Designing a minibinder against a bacterial molybdenum cofactor biosynthesis protein

Target, a bacterial molybdenum cofactor biosynthesis protein, possibly just one domain: MNTLEIEWRHLEKDGSTCIRCTDTGQALNEVVAKLAEECRPHGWEIKYKETKLTEEDITESNMILFNGVPIESVIPEAKASESHCESCCEITGEPTTSCRTLEIKDQLYEGIPASIVREAICELAQCCK

Starting binder: QQAPLPRKYTDEQMLEWLNMNIAANPPGSGEARMYRIVKRPHLRRMKRRKKEKKGKKKGGKHQ

Predicted structure:
Amino acid sequence: MNTLEIEWRHLEKDGSTCIRCTDTGQALNEVVAKLAEECRPHGWEIKYKETKLTEEDITESNMILFNGVPIESVIPEAKASESHCESCCEITGEPTTSCRTLEIKDQLYEGIPASIVREAICELAQCCK
Amino acid sequence: QQAPLPRKYTDEQMLEWLNMNIAANPPGSGEARMYRIVKRPHLRRMKRRKKEKKGKKKGGKHQ
């Protein structure tokens, strides 16, 4: 049985997180619930963990890692980028806070959609129908 | 225990990290294969970048 551990690293302060992290978290919950059963017959167990970050680690917020591999290394033509994050500013108290985005072929994703997370799992675990 | 990938990394650093993780897993395991899958786009990007440097030296603004 092979293991794919999905780690989502996100800023959280006093029970609050930014909008893009909320969207990414919802996408992850949806995909993990669906694929855990689909991948098991192919010899893959999916594990999921959240790593809550403080302001000190804001540059790591909204990272998704697959056995330590960042999602931008899995998705073709993907790279990590940053954009201004107003909701992150409210959490950090800094008016110029930027947070991670995922850029794919000049399309920017602040919240990472479920379809992209699914694509990454399918590529790595070879377990999609 | 493998060191985590740095926050900012080159394709060369990523390949080194991937090679360490391949070696740390049983031969023929799904995890080792997974890390090999990740190597391919980084190798292609390095090869493409090498070609672009050659083109610039040969006067790429005439293309």

All structures and binding effects here are model predictions, and experiments might show otherwise.

Variant 1. In simulations of the complex, changing glutamate 31 to aspartate, in the binder's second helix, gave less favorable binding than the starting design. Glu31 had rested against target Asn2 and hydrogen bonded to the backbone of Thr3. Aspartate, with the same charge but one methylene fewer, only grazed them, probably for lack of reach. The starting design remained the current lead.

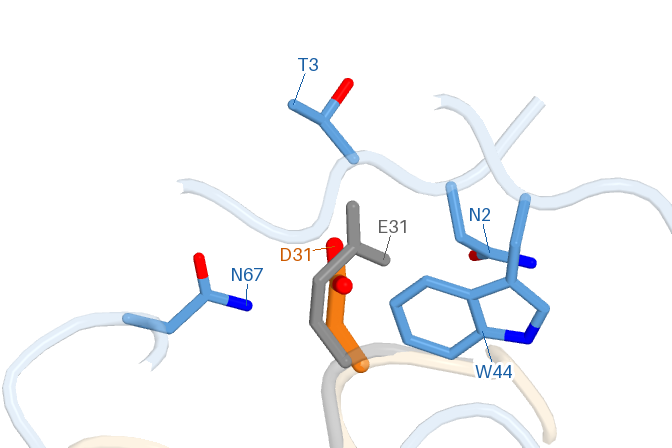
Glutamate 31 to aspartate beside target Asn2, Thr3, Trp44 and Asn67, with the old side chain gray, the new one orange and target residues blue. The close-ups each come from a single predicted structure, whose polar contacts are dashed; the text goes by what most predictions agree on, which may be fewer bonds.

Variant 2. Taken alone, tyrosine 35 to arginine, also in the second helix, was predicted to bind less tightly than the current lead. Arginine preserved the hydrogen bond to the backbone of target Asn67 but lost the ring's packing against Asn67 and Val69. The hydrogen bond was apparently only part of what tyrosine supplied.

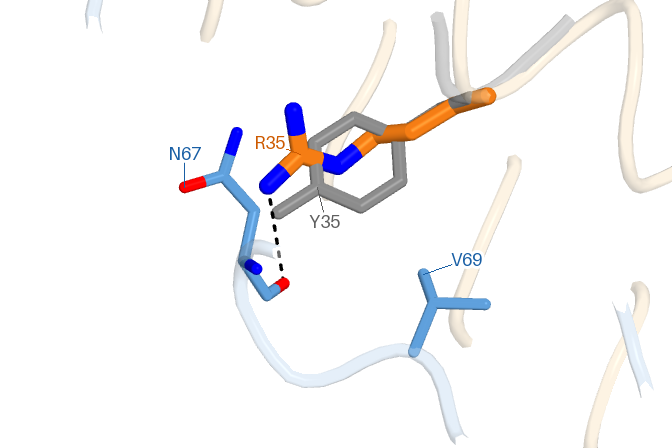
Tyrosine 35 to arginine, with target Asn67 and Val69.

Variant 3. Methionine 14 to isoleucine, in the first helix, was expected to bind about as well as the current lead, and was not kept. The branched side chain gave up methionine's contact with target Pro70 and just brushed Ser73, while binder Ile37 picked up target Gln126. Either the Pro70 contact mattered little or the gain offset it.

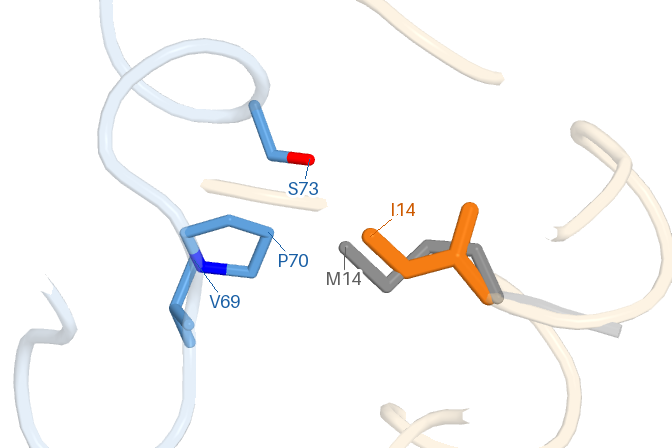
Methionine 14 to isoleucine, near target Pro70 and Ser73.

Variant 4. With histidine 42 changed to glutamine in the second helix, the modelled complex was tighter, and this variant became the current lead. His42 had hydrogen bonded to target Ser73, whereas glutamine made no lasting contact. Binder Ile37 gained packing against target Gln126, but it had also done so in variant 3 with no net benefit, so the contacts did not really explain the improvement.

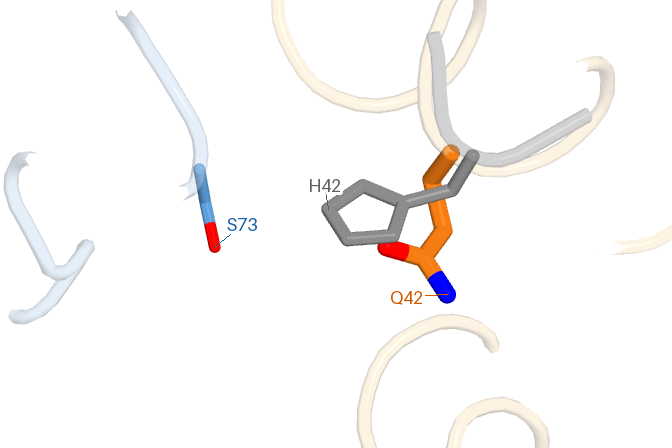
Histidine 42 to glutamine, with target Ser73.

Variant 5. With tryptophan 17 to leucine in the first helix and arginine 33 to asparagine in the second, the binder was predicted to hold the target far less firmly. The indole had lain against Gly68 and Val69 in a target loop, and leucine barely reached Val69. Position 33 lost only glancing contacts with target Trp44 and Gln126. Removing the broad ring seemed the likelier cause, though the edits were not separated.

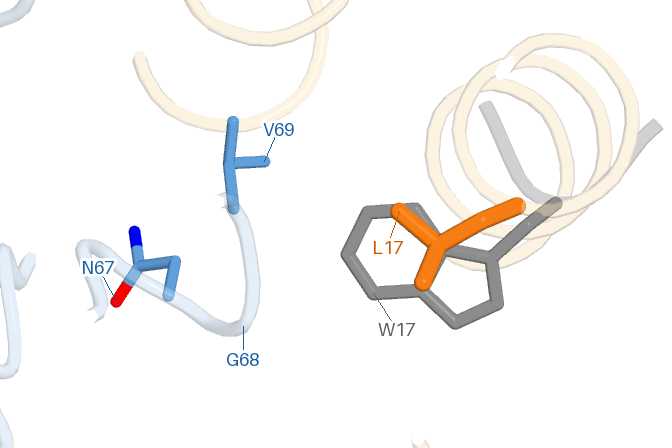
Tryptophan 17 to leucine, by target Asn67, Gly68 and Val69.

Variant 6. For arginine 7 to lysine, in the binder's N-terminal loop, together with glutamate 31 to leucine, computed binding was about steady, and the current lead stayed. Lysine kept the salt bridge to target Glu60 but not the one to Asp57. Leu31 left Asn2 and Thr3 to pack on target Trp44, as binder Met34 now did too, and binder Gly30 lost its backbone hydrogen bond to Asn2. Hydrophobic packing may have compensated for the missing polar contacts.

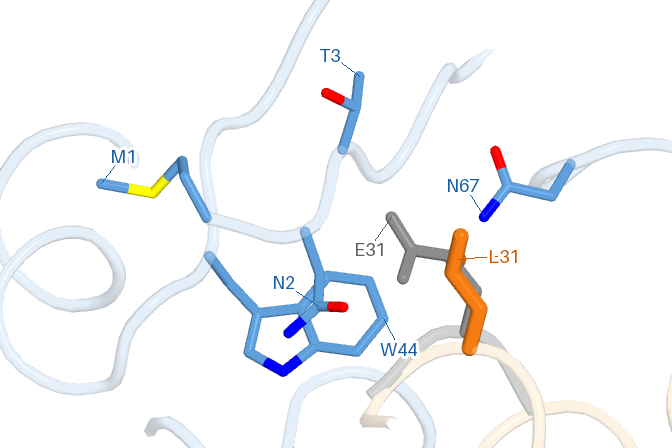
Glutamate 31 to leucine, among target Asn2, Thr3, Trp44 and Asn67.

Variant 7. In simulations, leucine 5 to isoleucine in the N-terminal loop, combined with tyrosine 35 to asparagine, bound far less favorably than the current lead. Leu5 had packed on target Pro70, and Tyr35 had engaged Asn67 and Val69, so both edits touched the same target loop. The variant could not be placed reliably on the target, leaving no new contacts to interpret.

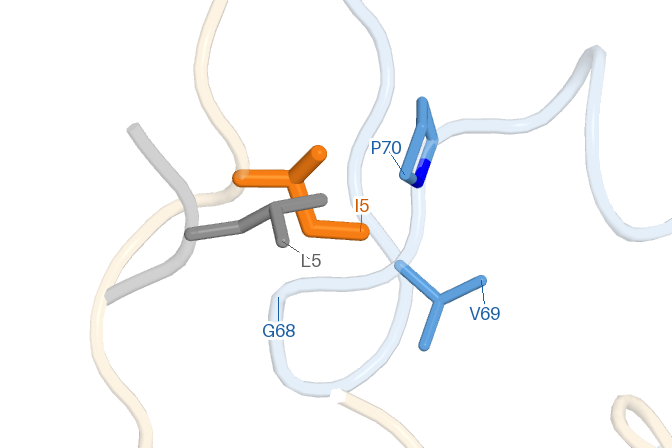
Leucine 5 to isoleucine, with target Gly68, Val69 and Pro70.

Variant 8. Tyrosine 9 to phenylalanine in the N-terminal loop, paired with arginine 45 to asparagine in the second helix, was predicted to bind much less tightly. Phe9 did not maintain tyrosine's packing on target Pro70, and Asn45 lost arginine's light touch on Ser73. Binder Leu5 and Met14 also left Pro70, although binder Pro6 moved onto it. The tyrosine hydroxyl may have helped position the binder's loop, but the second edit could equally have contributed.

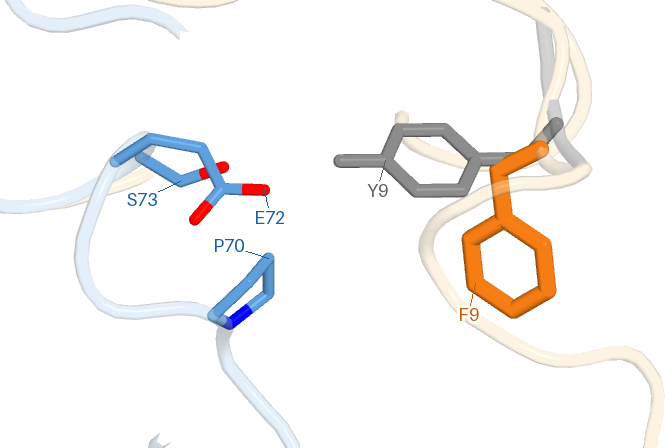
Tyrosine 9 to phenylalanine, near target Pro70, Glu72 and Ser73.

Variant 9. Leucine 5 to valine with glutamate 31 to glutamine was expected to bind far more weakly than the current lead. Valine still packed on target Pro70, while glutamine traded Asn2 and Thr3 for a hydrogen bond to Asn67. Binder Arg7 also came close to target Arg9. Repulsion between those positive charges may have hurt, but neither edit could be singled out.

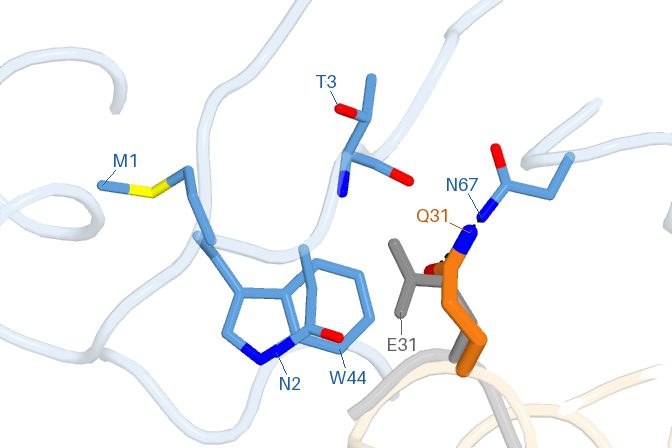
Glutamate 31 to glutamine, beside target Asn2, Thr3 and Asn67.

Variant 10. With tyrosine 9 to tryptophan and arginine 45 to methionine, the modelled complex was much weaker than that of the current lead. Neither new side chain found a stable contact. Binder Leu5 and Met14 came off target Pro70, and binder Arg7 stopped packing on Glu60. As in variant 8, replacing this pair seemed to unsettle the N-terminal loop, even with an aromatic ring still at position 9.

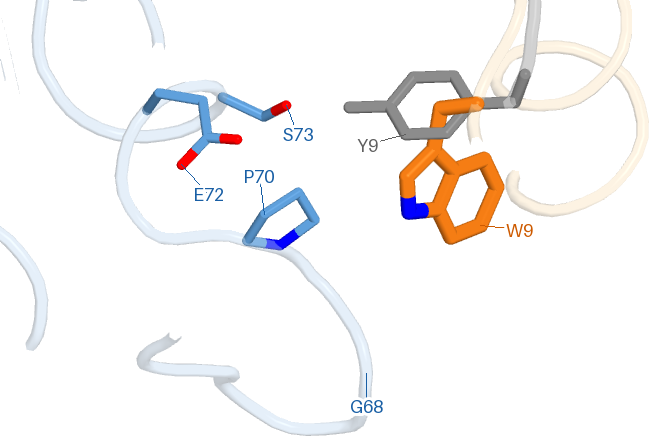
Tyrosine 9 to tryptophan, near target Gly68, Pro70, Glu72 and Ser73.

Variant 11. With tryptophan 17 to phenylalanine and, in the second helix, valine 38 to phenylalanine, the binder's predicted hold was far looser. Phe17 still covered target Gly68 and Val69, and Phe38 reached beyond Val69 to Val74 and Leu124. However, binder Met14 lost target Pro70, and binder Ile37 lost Glu123 and Gln126. The bulkier residue at 38 may have pushed its neighbors off the surface, though the smaller ring at 17 could also have been costly.

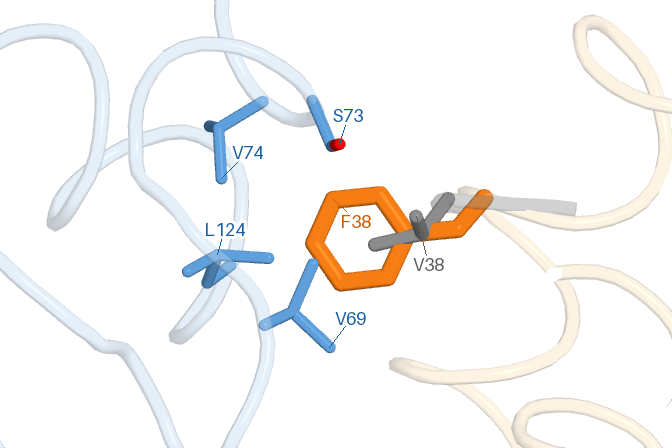
Valine 38 to phenylalanine, among target Val69, Ser73, Val74 and Leu124.

Variant 12. For methionine 14 to histidine with glutamate 31 to serine, computed binding was lower. Histidine left target Pro70 and only skimmed Ser73. Serine hydrogen bonded to target Asn2 through both backbone and side chain, but lost glutamate's packing there and its bond to Thr3. Since isoleucine at 14 had shed Pro70 harmlessly, the cost may have come from histidine's polarity or, echoing aspartate, from a short residue at 31.

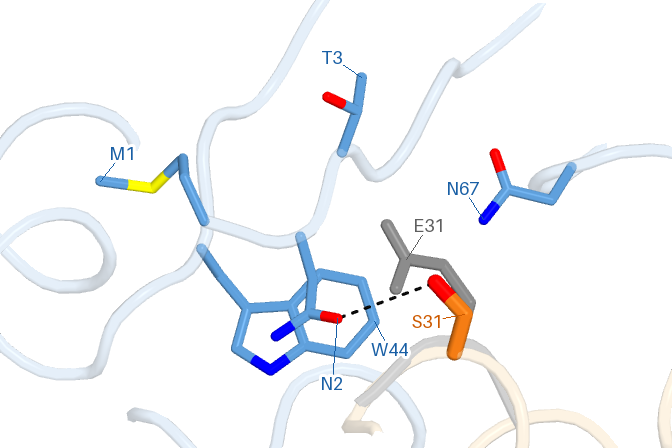
Glutamate 31 to serine, with target Asn2, Thr3, Trp44 and Asn67.

Variant 13. In simulations, lysine 53 to arginine, far along the second helix, bound about as favorably as the current lead and was not adopted. Neither residue engaged the target, and the charge was conserved. Binder Met14 slipped off target Pro70, again without evident cost.

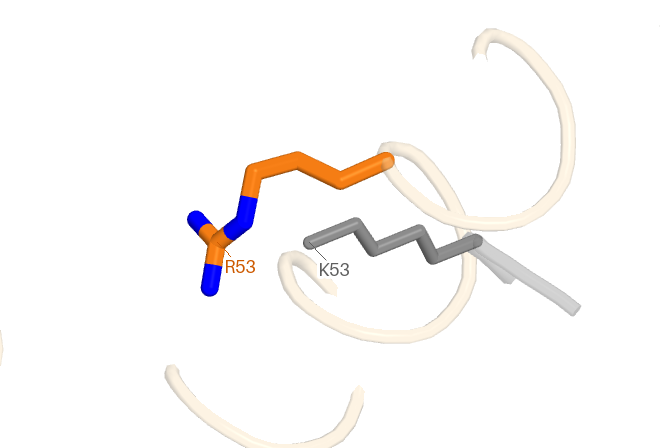
Lysine 53 to arginine, with no target residue close enough to draw.

Variant 14. Tyrosine 9 to glutamate with arginine 33 to lysine was predicted to bind less tightly than the current lead. Glu9 and binder Met14 both lacked the packing on target Pro70, and Lys33 lost arginine's faint contacts with Trp44 and Gln126. A carboxylate is a poor substitute for a ring against proline, which plausibly contributed, although position 9 was again not changed alone.

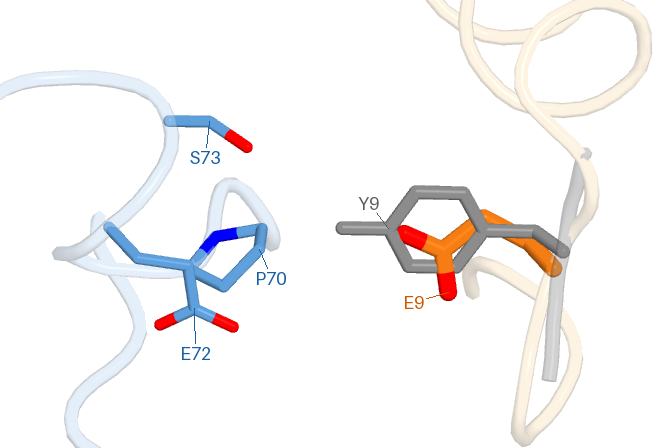
Tyrosine 9 to glutamate, near target Pro70, Glu72 and Ser73.

Variant 15. Tyrosine 35 to asparagine, this time by itself, was expected to bind far more weakly. As in variant 7, no dependable binding arrangement emerged, so this edit was enough to account for that earlier drop. Asparagine was probably too short both to reach the backbone of target Asn67 and to cover Val69, whereas arginine, which kept the hydrogen bond, had cost less.

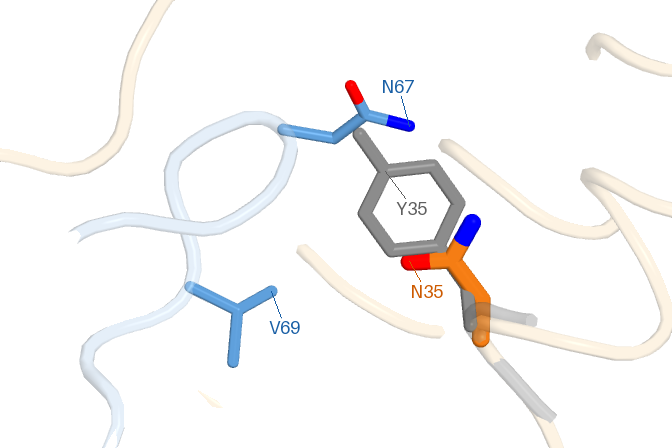
Tyrosine 35 to asparagine, with target Asn67 and Val69.

Variant 16. With only arginine 7 to lysine, the modelled complex was about as tight as that of the current lead, which stayed in place. Lysine reproduced the salt bridges to target Asp57 and Glu60 and the packing on Glu60, so either positive side chain appeared to suit this acidic patch. That also suggested Leu31 had been roughly neutral in variant 6.

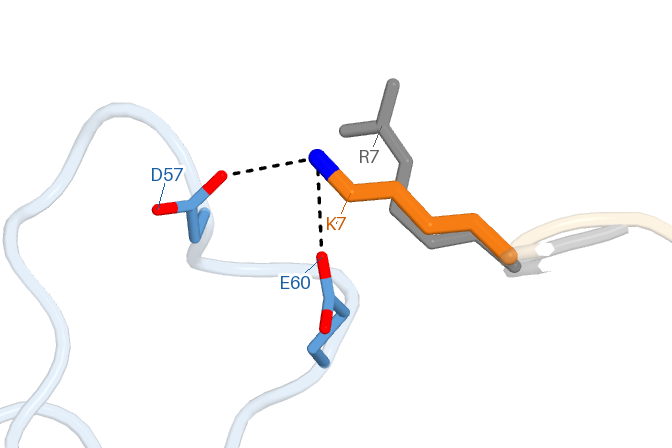
Arginine 7 to lysine, with target Asp57 and Glu60.

Variant 17. With glutamate 16 to alanine, in the first helix, the binder was predicted to hold the target about as firmly, and the edit was not retained. Neither side chain made a persistent target contact, and alanine sits comfortably in helices, so there was probably little to gain or lose.

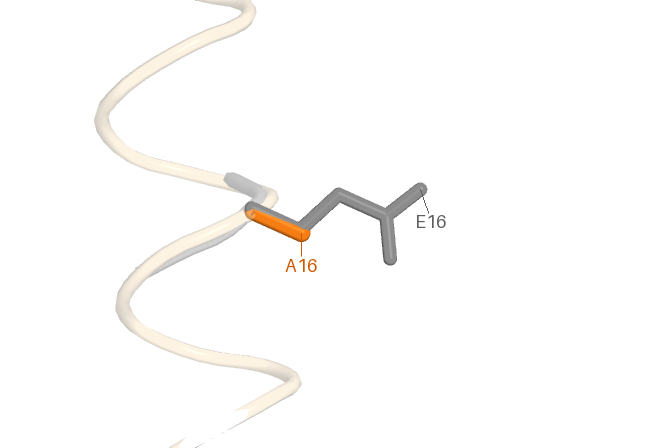
Glutamate 16 to alanine, with no target residue within drawing range.

Variant 18. For methionine 14 to phenylalanine with methionine 34 to leucine, one in each helix, computed binding was higher, and this became the current lead. Phe14 packed on target Ser73 rather than Pro70. Leu34 kept methionine's contacts with target Asn67 and Leu124 and added Trp44, while binder Ile37 gained Leu124. Less flexible hydrophobic side chains may have fitted these surfaces more snugly, but the credit could not be divided between them.

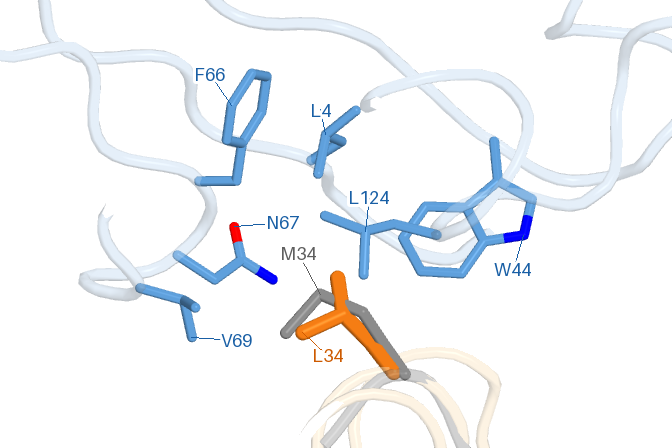
Methionine 34 to leucine, among target Leu4, Trp44, Phe66, Asn67, Val69 and Leu124.

Variant 18 was the best design overall, carrying histidine 42 to glutamine, methionine 14 to phenylalanine and methionine 34 to leucine. Its interface was modelled with confidence, and its predicted binding was far better than that of the starting design.

Final binder: QQAPLPRKYTDEQFLEWLNMNIAANPPGSGEARLYRIVKRPQLRRMKRRKKEKKGKKKGGKHQ

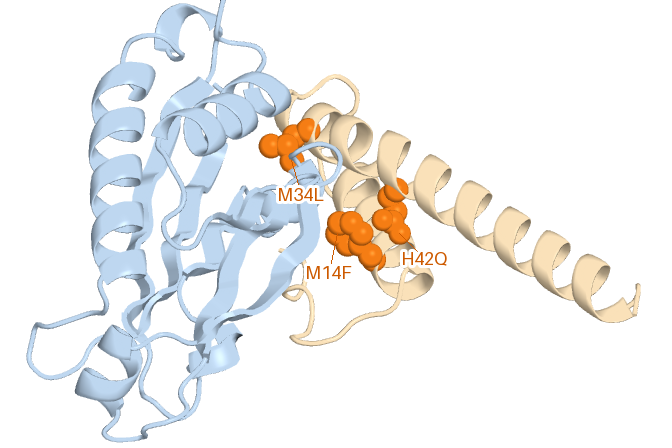
The whole final complex, with the target pale blue, the binder pale orange and side chains that differ from the start as orange spheres.

The predictions favored a binder that covered the target loop from Asn67 to Pro70. The clearest requirement was tyrosine at binder position 35, combining a hydrogen bond to the Asn67 backbone with packing on Val69. Trp17 over Gly68 and Val69, compact Val38 on Val69, and Leu5 and Tyr9 near Pro70 also looked worth keeping, though that evidence came from paired edits. Around this core, the models favored Leu34 and Ile37 against target Leu124, with Leu34 also reaching Trp44, together with Phe14 against Ser73 and glutamine over histidine at 42.

At the edges, the predictions accepted arginine or lysine at binder position 7, facing target Asp57 and Glu60, and either glutamate at 31 reaching Asn2 and Thr3 or, apparently, leucine leaning on Trp44. Edits at 16 and 53, away from the target, made little difference. The changes to avoid, by these predictions, were losing the ring at 35 and shortening 31 to aspartate, and, less certainly, shrinking 17, enlarging 38, or replacing Tyr9 and Arg45 together.